The target is a ribbon-helix-helix domain-containing protein from Alphaproteobacteria.

Target sequence: MVRARLNACCVSRGPSARRSISTSIMPRMTRRPVKRSLTLRGHRTSVSLEDEFWTAFRDMAADRNMPINALAAEIDAERGADLGLASAIRLAILRHYRD

Starting antibody Fv: VH: QVQLVQSGAEVKKPGSSVKVSCKASGYTSDNAVVSWVRQAPGQGLEYLGIIFLSISATNYNEKFKGRVTITADKSTSTAYMELSSLRSEDTAVYYCARTIPPLPGENTRKSVWGQGTMVTVSS VL: DVVMTQSPLSLPVTLGQPASISCRSSQSLVRRNGNTMLYWFQQRPGQSPRRLIYKVSNRDSGVPDRFSGSGSGTDFTLKISRVEAEDVGVYYCMQSVELPDTFGQGTKLEIK

In silico complex, binder last:
């Protein structure tokens, strides 16, 4: 049995009757960004990320054997002036799973 | 061993749309990116966009601005690229490439490429 | 977009002789983390592209050691120490410092 919660935006889920949900536009369990606390070099800050992106970010940190605050600090230091931290984290996730 | 098989060649009229499929067989992981790249006859390579399969997060080359849509169906291990409002300059071979998670100690992901799909746009 | 410029675009080579392909970028490919995001791809006739070199100088597994990459900043080189018949094809450099990824025009390597 594939996981009970064939999840998120890209998997078909659910019970035996399987009401197929378009994975690219499916509403998430929360449809909006959620405020997440981070500590960057000793300063508290926050970033608004959807549940799916937050989970992917924590997975990325685990893959790199890094605390999430350290990973966030690295991303924050590298981003350009024209990117907010949330957008930079979303791009970093894409780059991580591509490279 | 992952293999990618793309849908067959297509002949299209200007103004129409094409949807190319890219099906993975073998062991696959949702912690993968599928990239789409095209190559016009006798020309170089050009990225169209990418999708991170786990969460369907996409990024598109702005050159195509709104004409490209990339999607995936995890239940069939198939990614799709749709290009709308076709023009003769969209005639190209379209490739998909999918990343494979790295083994411990590896510092890069390997990619598997599909065989290519020729799309010809002519009146 | 970052512009990638290759030279030469056509490269006839005698079997067993070295080959060298240049790639220049319109801006630095060095990210703040120190990585240089320059890649080399090979496309044999009738085949899909395959990556040879990642991050300037690292060979992918299965790539013969006659292939080497070098360079820094905006200037990069792919070298083949002794060209073999199987090396015929088109070679592309690519940057991934900014999305979208962009490729050079390609260098067609032929046996003369």
């Amino acid at each position: 049995m594939v996981r009970a919660r064939l999840n998120a935006c890209c998997v078909s889920r659910g019970p035996s009757a399987r009401r197929s949900i378009s994975t690219s536009i499916m509403p998430r369990m929360t449809r909006r960004p959620v405020k997440r606390s981070l500590t960057l070099r000793g300063h508290r800050t926050s970033v608004s990320l959807e549940d799916e992106f937050w989970t992917a970010f924590r997975d990325m940190a685990a893959d790199r054997n890094m605390p999430i605050n350290a990973l966030a600090a690295e991303i924050d230091a590298e981003r350009g002036a024209d990117l907010g931290l949330a957008s930079a984290i979303r791009l970093a996730i894409l780059r991580h799973y591509r490279d | 061993q992952v293999q990618l098989v793309q849908s067959g060649a297509e002949v299209k009229k200007p103004g129409s749309s094409v949807k190319v499929s890219c099906k993975a067989s073998g062991y696959t992981s949702d912690n993968a990116v599928v990239s789409w790249v095209r190559q016009a006859p006798g020309q170089g390579l050009e990225y169209l966009g990418i999708i991170f399969l786990s969460i369907s997060a996409t990024n598109y080359n702005e050159k195509f601005k709104g004409r490209v849509t990339i999607t995936a169906d995890k239940s069939t291990s198939t990614a799709y690229m749709e290009l709308s409002s076709l023009r003769s300059e969209d005639t190209a071979v379209y490739y998909c490439a999918r990343t494979i998670p790295p083994l411990p100690g590896e510092n890069t992901r390997k990619s598997v490429w599909g065989q290519g799909t020729m799309v010809t746009v002519s009146s | 977009d970052v512009v990638m410029t290759q030279s030469p675009l056509s490269l006839p080579v005698t079997l067993g002789q070295p080959a060298s392909i240049s790639c220049r970028s319109s801006q630095s490919l060095v990210r703040r983390n120190g990585n240089t995001m320059l890649y080399w791809f090979q496309q044999r006739p009738g085949q899909s592209p395959r990556r040879l070199i990642y991050k300037v100088s690292n060979r992918d597994s299965g790539v013969p050691d006659r292939f080497s990459g070098s360079g820094s900043g905006t200037d990069f080189t792919l070298k083949i120490s002794r060209v073999e018949a199987e090396d015929v094809g088109v070679y592309y450099c690519m940057q991934s410092v900014e999305l979208p990824d962009t490729f050079g025009q390609g260098t067609k390597l032929e046996i003369k």

All structures and effects on binding described here are computed, and none has been tested by experiment.

The first trial is L:S96N in CDR-L3 (H: and L: mark the antibody's heavy and light chains, each numbered sequentially, and target residues have no prefix). The serine hydrogen-bonds to R98. Against the starting design, our current lead, the variant is predicted to bind more weakly. Its pose is too uncertain to read contacts from, but the longer amide may not fit where the small hydroxyl does.

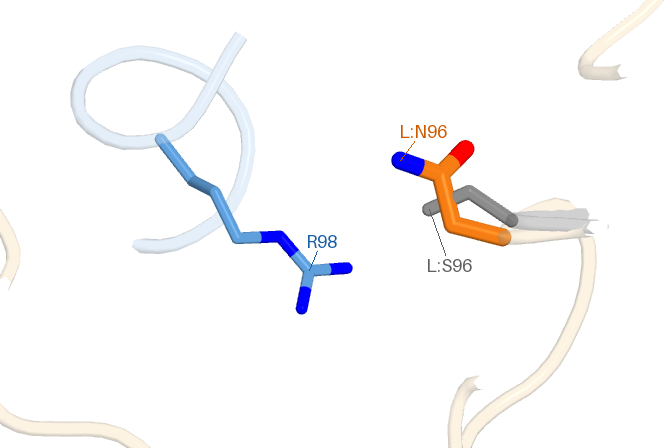
L:S96N beside R98, with the old side chain in gray, the new one in orange and the target in blue. Only one of the repeated predictions is pictured each time, with dashes for its possible hydrogen bonds; some don't hold up in repeat predictions, and the text doesn't count them.

H:T108V replaces a CDR-H3 threonine that only grazes D99, the target's last residue. Following this change, the antibody is expected to bind more weakly. No reliable pose emerges, and so faint a contact does not explain the cost of trading a hydroxyl for a methyl.

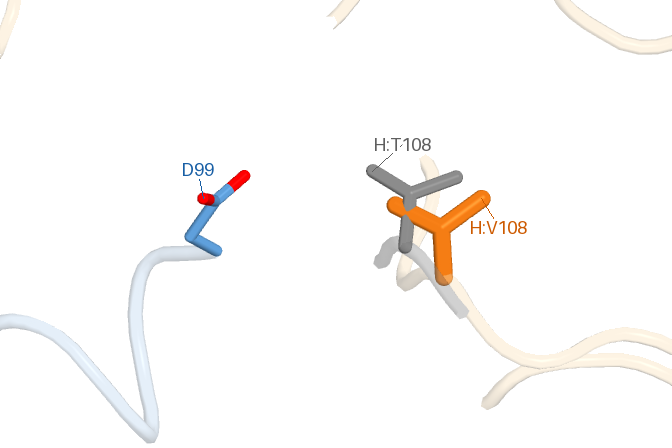
H:T108V, shown with D99.

H:I50D puts an acid in CDR-H2, where isoleucine rests against L94 on a target helix. Predicted affinity falls sharply relative to the current lead. The variant cannot be placed with confidence. A likely reason for the loss is that aspartate must shed water to sit against a leucine, which offers its charge nothing in return.

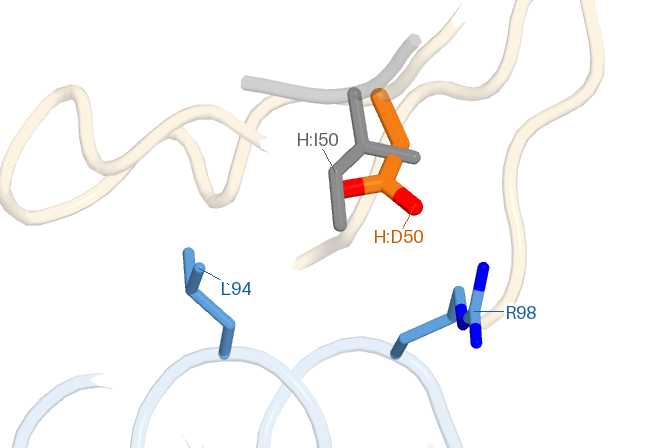
H:I50D, shown with L94 and R98.

H:V33I adds one carbon to a CDR-H1 valine nestled against Y97 and R98. The computed verdict is a loss. Without a dependable pose the cause is a guess, but valine may already fill the available room.

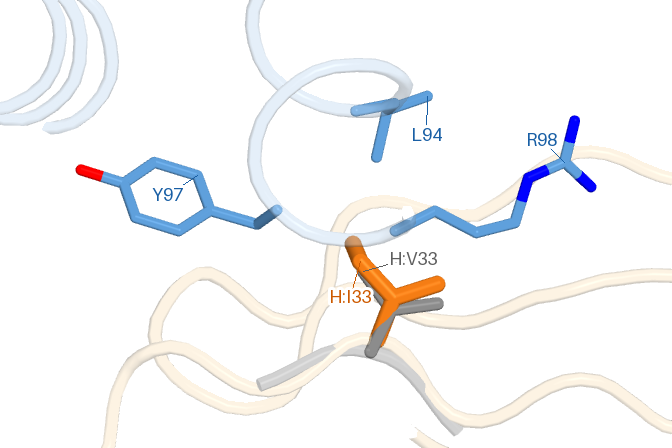
H:V33I among L94, Y97 and R98.

The H:N31T variant alters another CDR-H1 residue of the current lead, an asparagine lying against Y97. It is modeled as the weaker binder. The pose shifts, and threonine only brushes Y97. Branching closer to the backbone, it probably lacks the reach that lets the amide cover the tyrosine.

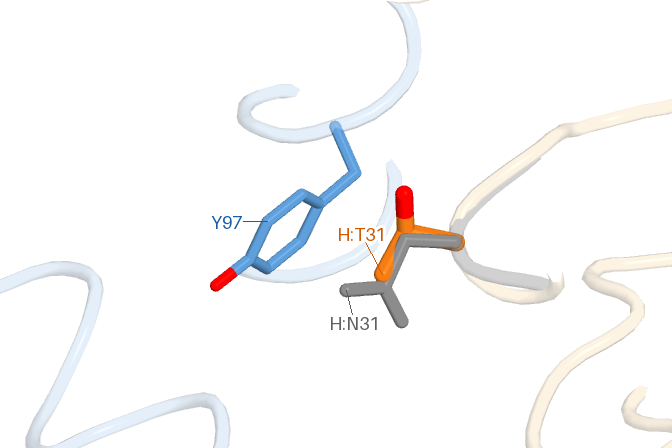
H:N31T beside Y97.

H:R109T shortens a CDR-H3 arginine that hydrogen-bonds to the backbone of H96 and Y97 and lies along Y97, R98 and D99. With this change, modeled binding weakens greatly, and no trustworthy pose remains. The end of a helix exposes backbone carbonyls that suit a long, positive hydrogen-bond donor, a role threonine is unlikely to fill.

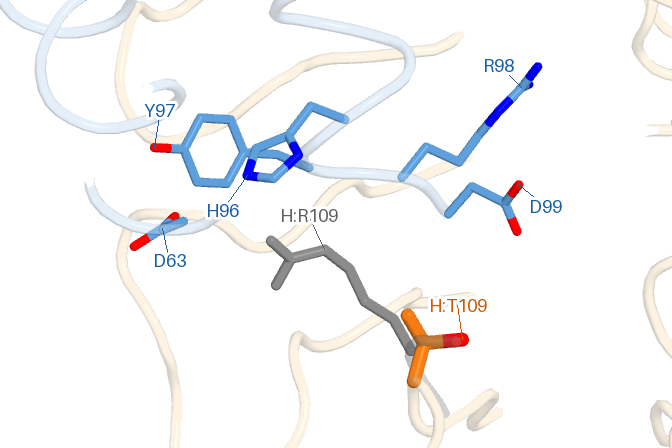
H:R109T, shown with H96, Y97, R98 and D99.

H:I55Q changes a CDR-H2 isoleucine that leans on E52 and F53, in another target helix. Compared with the current lead, the variant is predicted to bind far more weakly. Its placement is uncertain, but a flexible, polar glutamine is plausibly a poor substitute for a compact hydrocarbon beside the F53 ring.

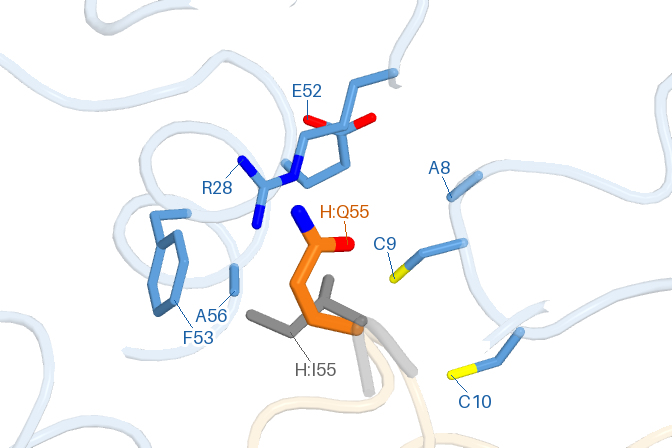
H:I55Q with nearby target residues, including E52, F53 and A56.

L:L99S replaces a CDR-L3 leucine in slight contact with L91 and R98. After the change, the antibody is expected to bind less strongly. Serine makes no consistent target contact, and the pose moves: H:I50 meets R98 and L:N33 hydrogen-bonds to E74, while L:V97 loses its backbone hydrogen bond with R95. The leucine may help seat the loop despite touching so little.

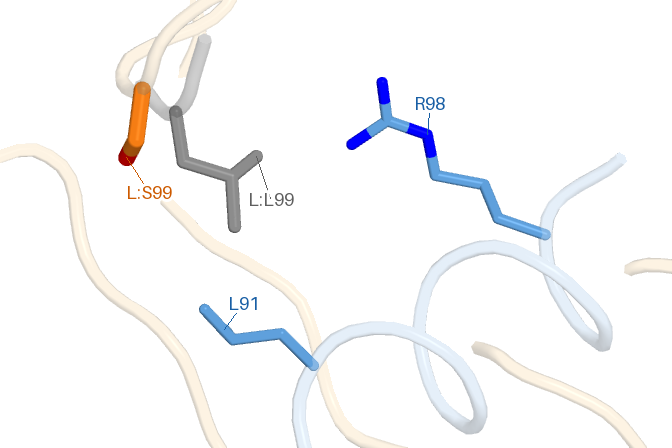
L:L99S, shown with L91 and R98.

H:F52L trims a CDR-H2 phenylalanine that presses on I93, L94 and Y97. Predicted affinity rises, and this variant becomes the current lead. Leucine keeps L94 and Y97 but gives up I93. In the shifted pose, L:R32 gains contact with A77 and a backbone hydrogen bond with E78. L:S96 exchanges its hydrogen bond to R98 for a backbone one, and the bond between L:V97 and R95 is lost. The smaller hydrophobic residue may let both chains settle more comfortably on the target.

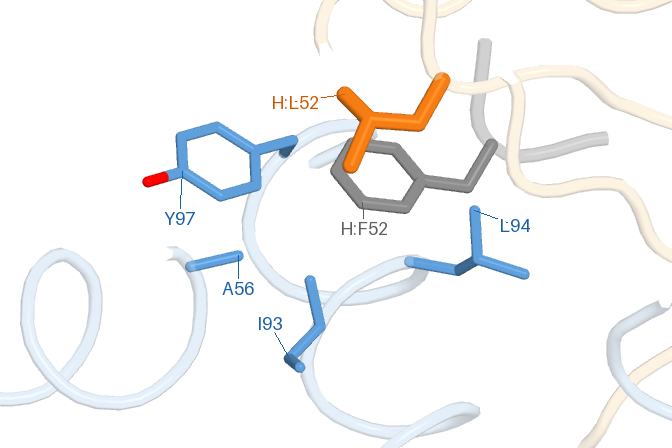
H:F52L among A56, I93, L94 and Y97.

With H:F52L carried forward, H:V33Y puts an aromatic ring in place of the valine against Y97 and R98. The computed verdict is a heavy loss. No convincing pose is found. Isoleucine and tyrosine both enlarge this side chain and both fare worse, which suggests a tight space.

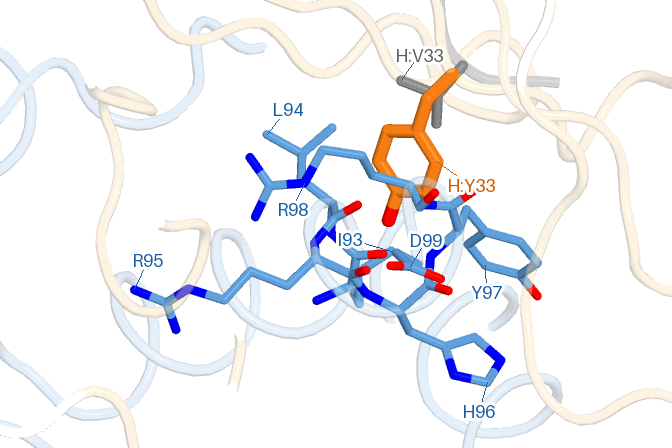
H:V33Y along the target stretch from I93 to D99.

The L:L99V variant revisits the leucine that skims L91 and R98. It is predicted to be a weaker binder than the current lead. Valine sits against L91 in an altered pose, H:R109 gains a backbone-to-backbone hydrogen bond with D99, and L:S96 and L:V97 revert to their original hydrogen bonds. These contacts do not explain the loss, though the serine and valine results together hint that leucine's length matters.

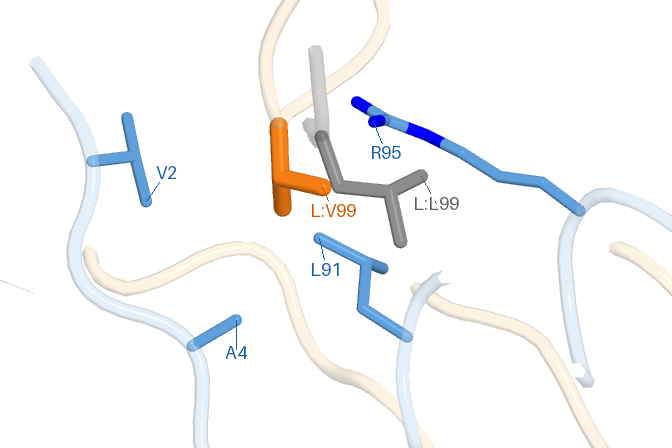
L:L99V with nearby target residues, including L91 and R95.

H:A57L enlarges a CDR-H2 alanine whose only partner is F53. When it is applied, binding is expected to strengthen, and the variant becomes the current lead. The pose adjusts, with leucine reaching R90, I93 and L94 as well as F53, and H:N59 meeting L91. The larger side chain probably fills a mostly hydrophobic gap between two target helices.

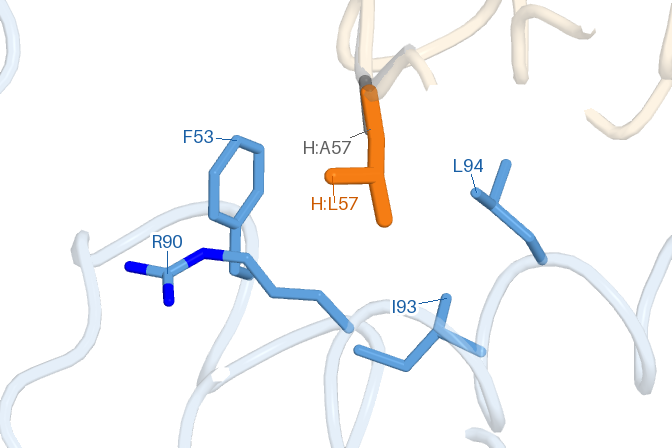
H:A57L among F53, R90, I93 and L94.

On a lead now carrying H:F52L and H:A57L, L:V97I extends a CDR-L3 valine that just reaches R95. The two designs are predicted to bind about equally, so the change is not kept. Isoleucine touches R95 just as lightly, and its extra carbon apparently finds nothing to cover.

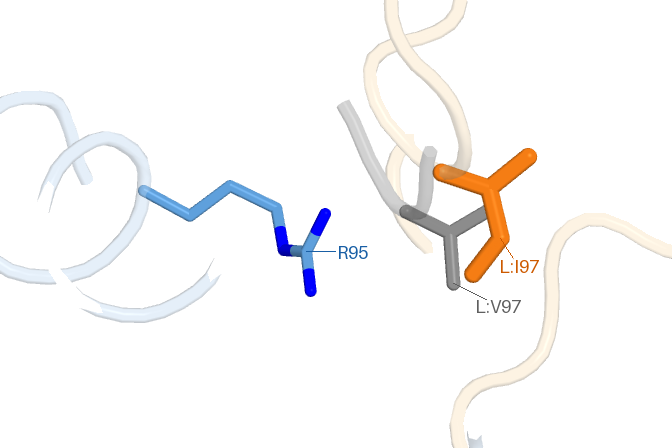
L:V97I beside R95.

Next door, L:E98W replaces a glutamate that also grazes R95. Following the change, the antibody is expected to bind about as strongly as before, and the current lead stands. Tryptophan does lie against L91, but whatever that contact earns may be offset by the cost of accommodating a bulky ring.

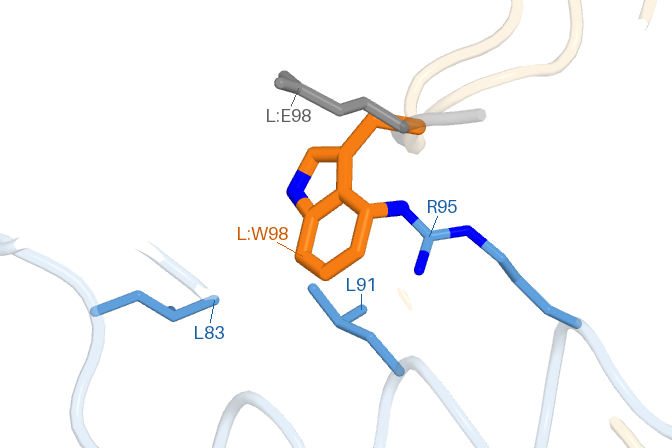
L:E98W, shown with L83, L91 and R95.

L:R32Y changes a CDR-L1 arginine that rests on A77 and E78 and shares a backbone hydrogen bond with E78. Predicted affinity stays about level, so arginine remains. Although the pose shifts, tyrosine preserves those contacts and adds E74. A positive charge seems dispensable here, perhaps because neither the packing nor the backbone bond requires it.

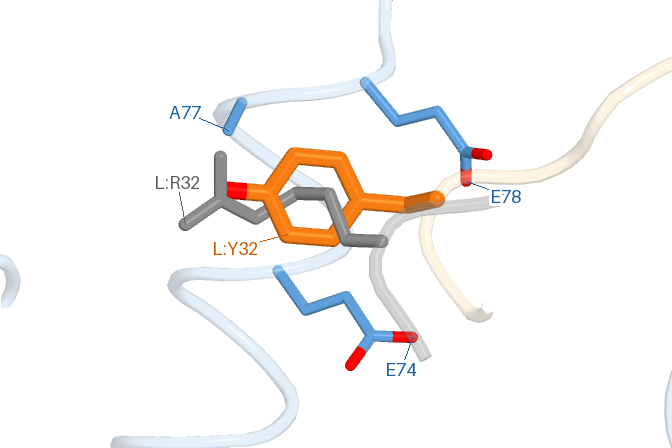
L:R32Y beside E74, A77 and E78.

H:T108Y returns to the CDR-H3 threonine at the edge of D99. The computed verdict is neutral, leaving the current lead in place. The pose moves, and tyrosine finds no lasting target contact. It shares a hydroxyl with threonine that valine lacks, but valine was tried on an earlier lead, and the contacts do not establish why they differ.

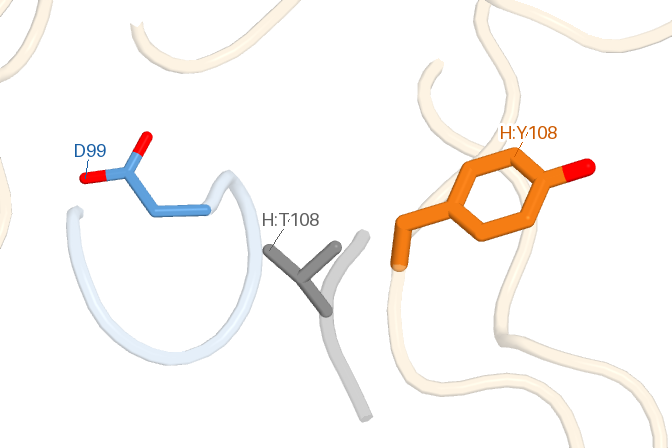
H:T108Y, shown with D99.

The L:E98S variant puts a small, uncharged residue in place of the CDR-L3 glutamate that brushes R95. It is modeled as neither clearly stronger nor weaker than the current lead and is not carried forward. Serine makes the same glancing contact. Since glutamate, tryptophan and serine all fare alike, this side chain probably contributes little.

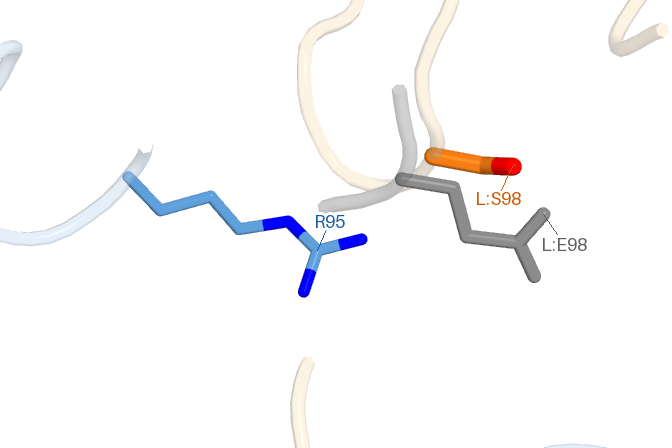
L:E98S beside R95.

The best design of the series combines H:F52L and H:A57L. It is predicted to bind far better than the start, with moderate confidence in its modeled interface.

Final sequence: VH: QVQLVQSGAEVKKPGSSVKVSCKASGYTSDNAVVSWVRQAPGQGLEYLGIILLSISLTNYNEKFKGRVTITADKSTSTAYMELSSLRSEDTAVYYCARTIPPLPGENTRKSVWGQGTMVTVSS VL: DVVMTQSPLSLPVTLGQPASISCRSSQSLVRRNGNTMLYWFQQRPGQSPRRLIYKVSNRDSGVPDRFSGSGSGTDFTLKISRVEAEDVGVYYCMQSVELPDTFGQGTKLEIK

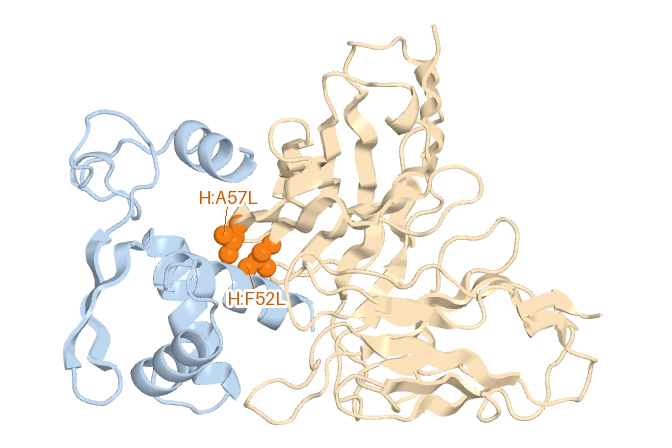
The whole final complex, with the target in pale blue, the antibody in pale orange and the side chains from H:F52L and H:A57L as orange spheres.

Against this target, the predictions favor well-sized hydrophobic side chains in CDR-H2, covering the helical surface around F53, I93, L94 and Y97. That means isoleucine at H:50 and H:55, leucine over phenylalanine at H:52, and leucine over alanine at H:57. Around the target's C-terminal end, they favor asparagine at H:31 against Y97, a compact valine at H:33 and a long arginine at H:109 that can bond to the backbone.

On the light chain, the predictions favor keeping the small serine at L:96 and the leucine at L:99. The final model also has salt bridges from L:R31 to E78 and from L:D101 to R98, though no trial tests them. The substitutions tried at L:32, L:97 and L:98 make little difference, even when they add contacts. The changes to avoid, with the largest predicted costs, are a charged or polar replacement for either CDR-H2 interface isoleucine, a bulky ring at H:33 and a short side chain at H:109.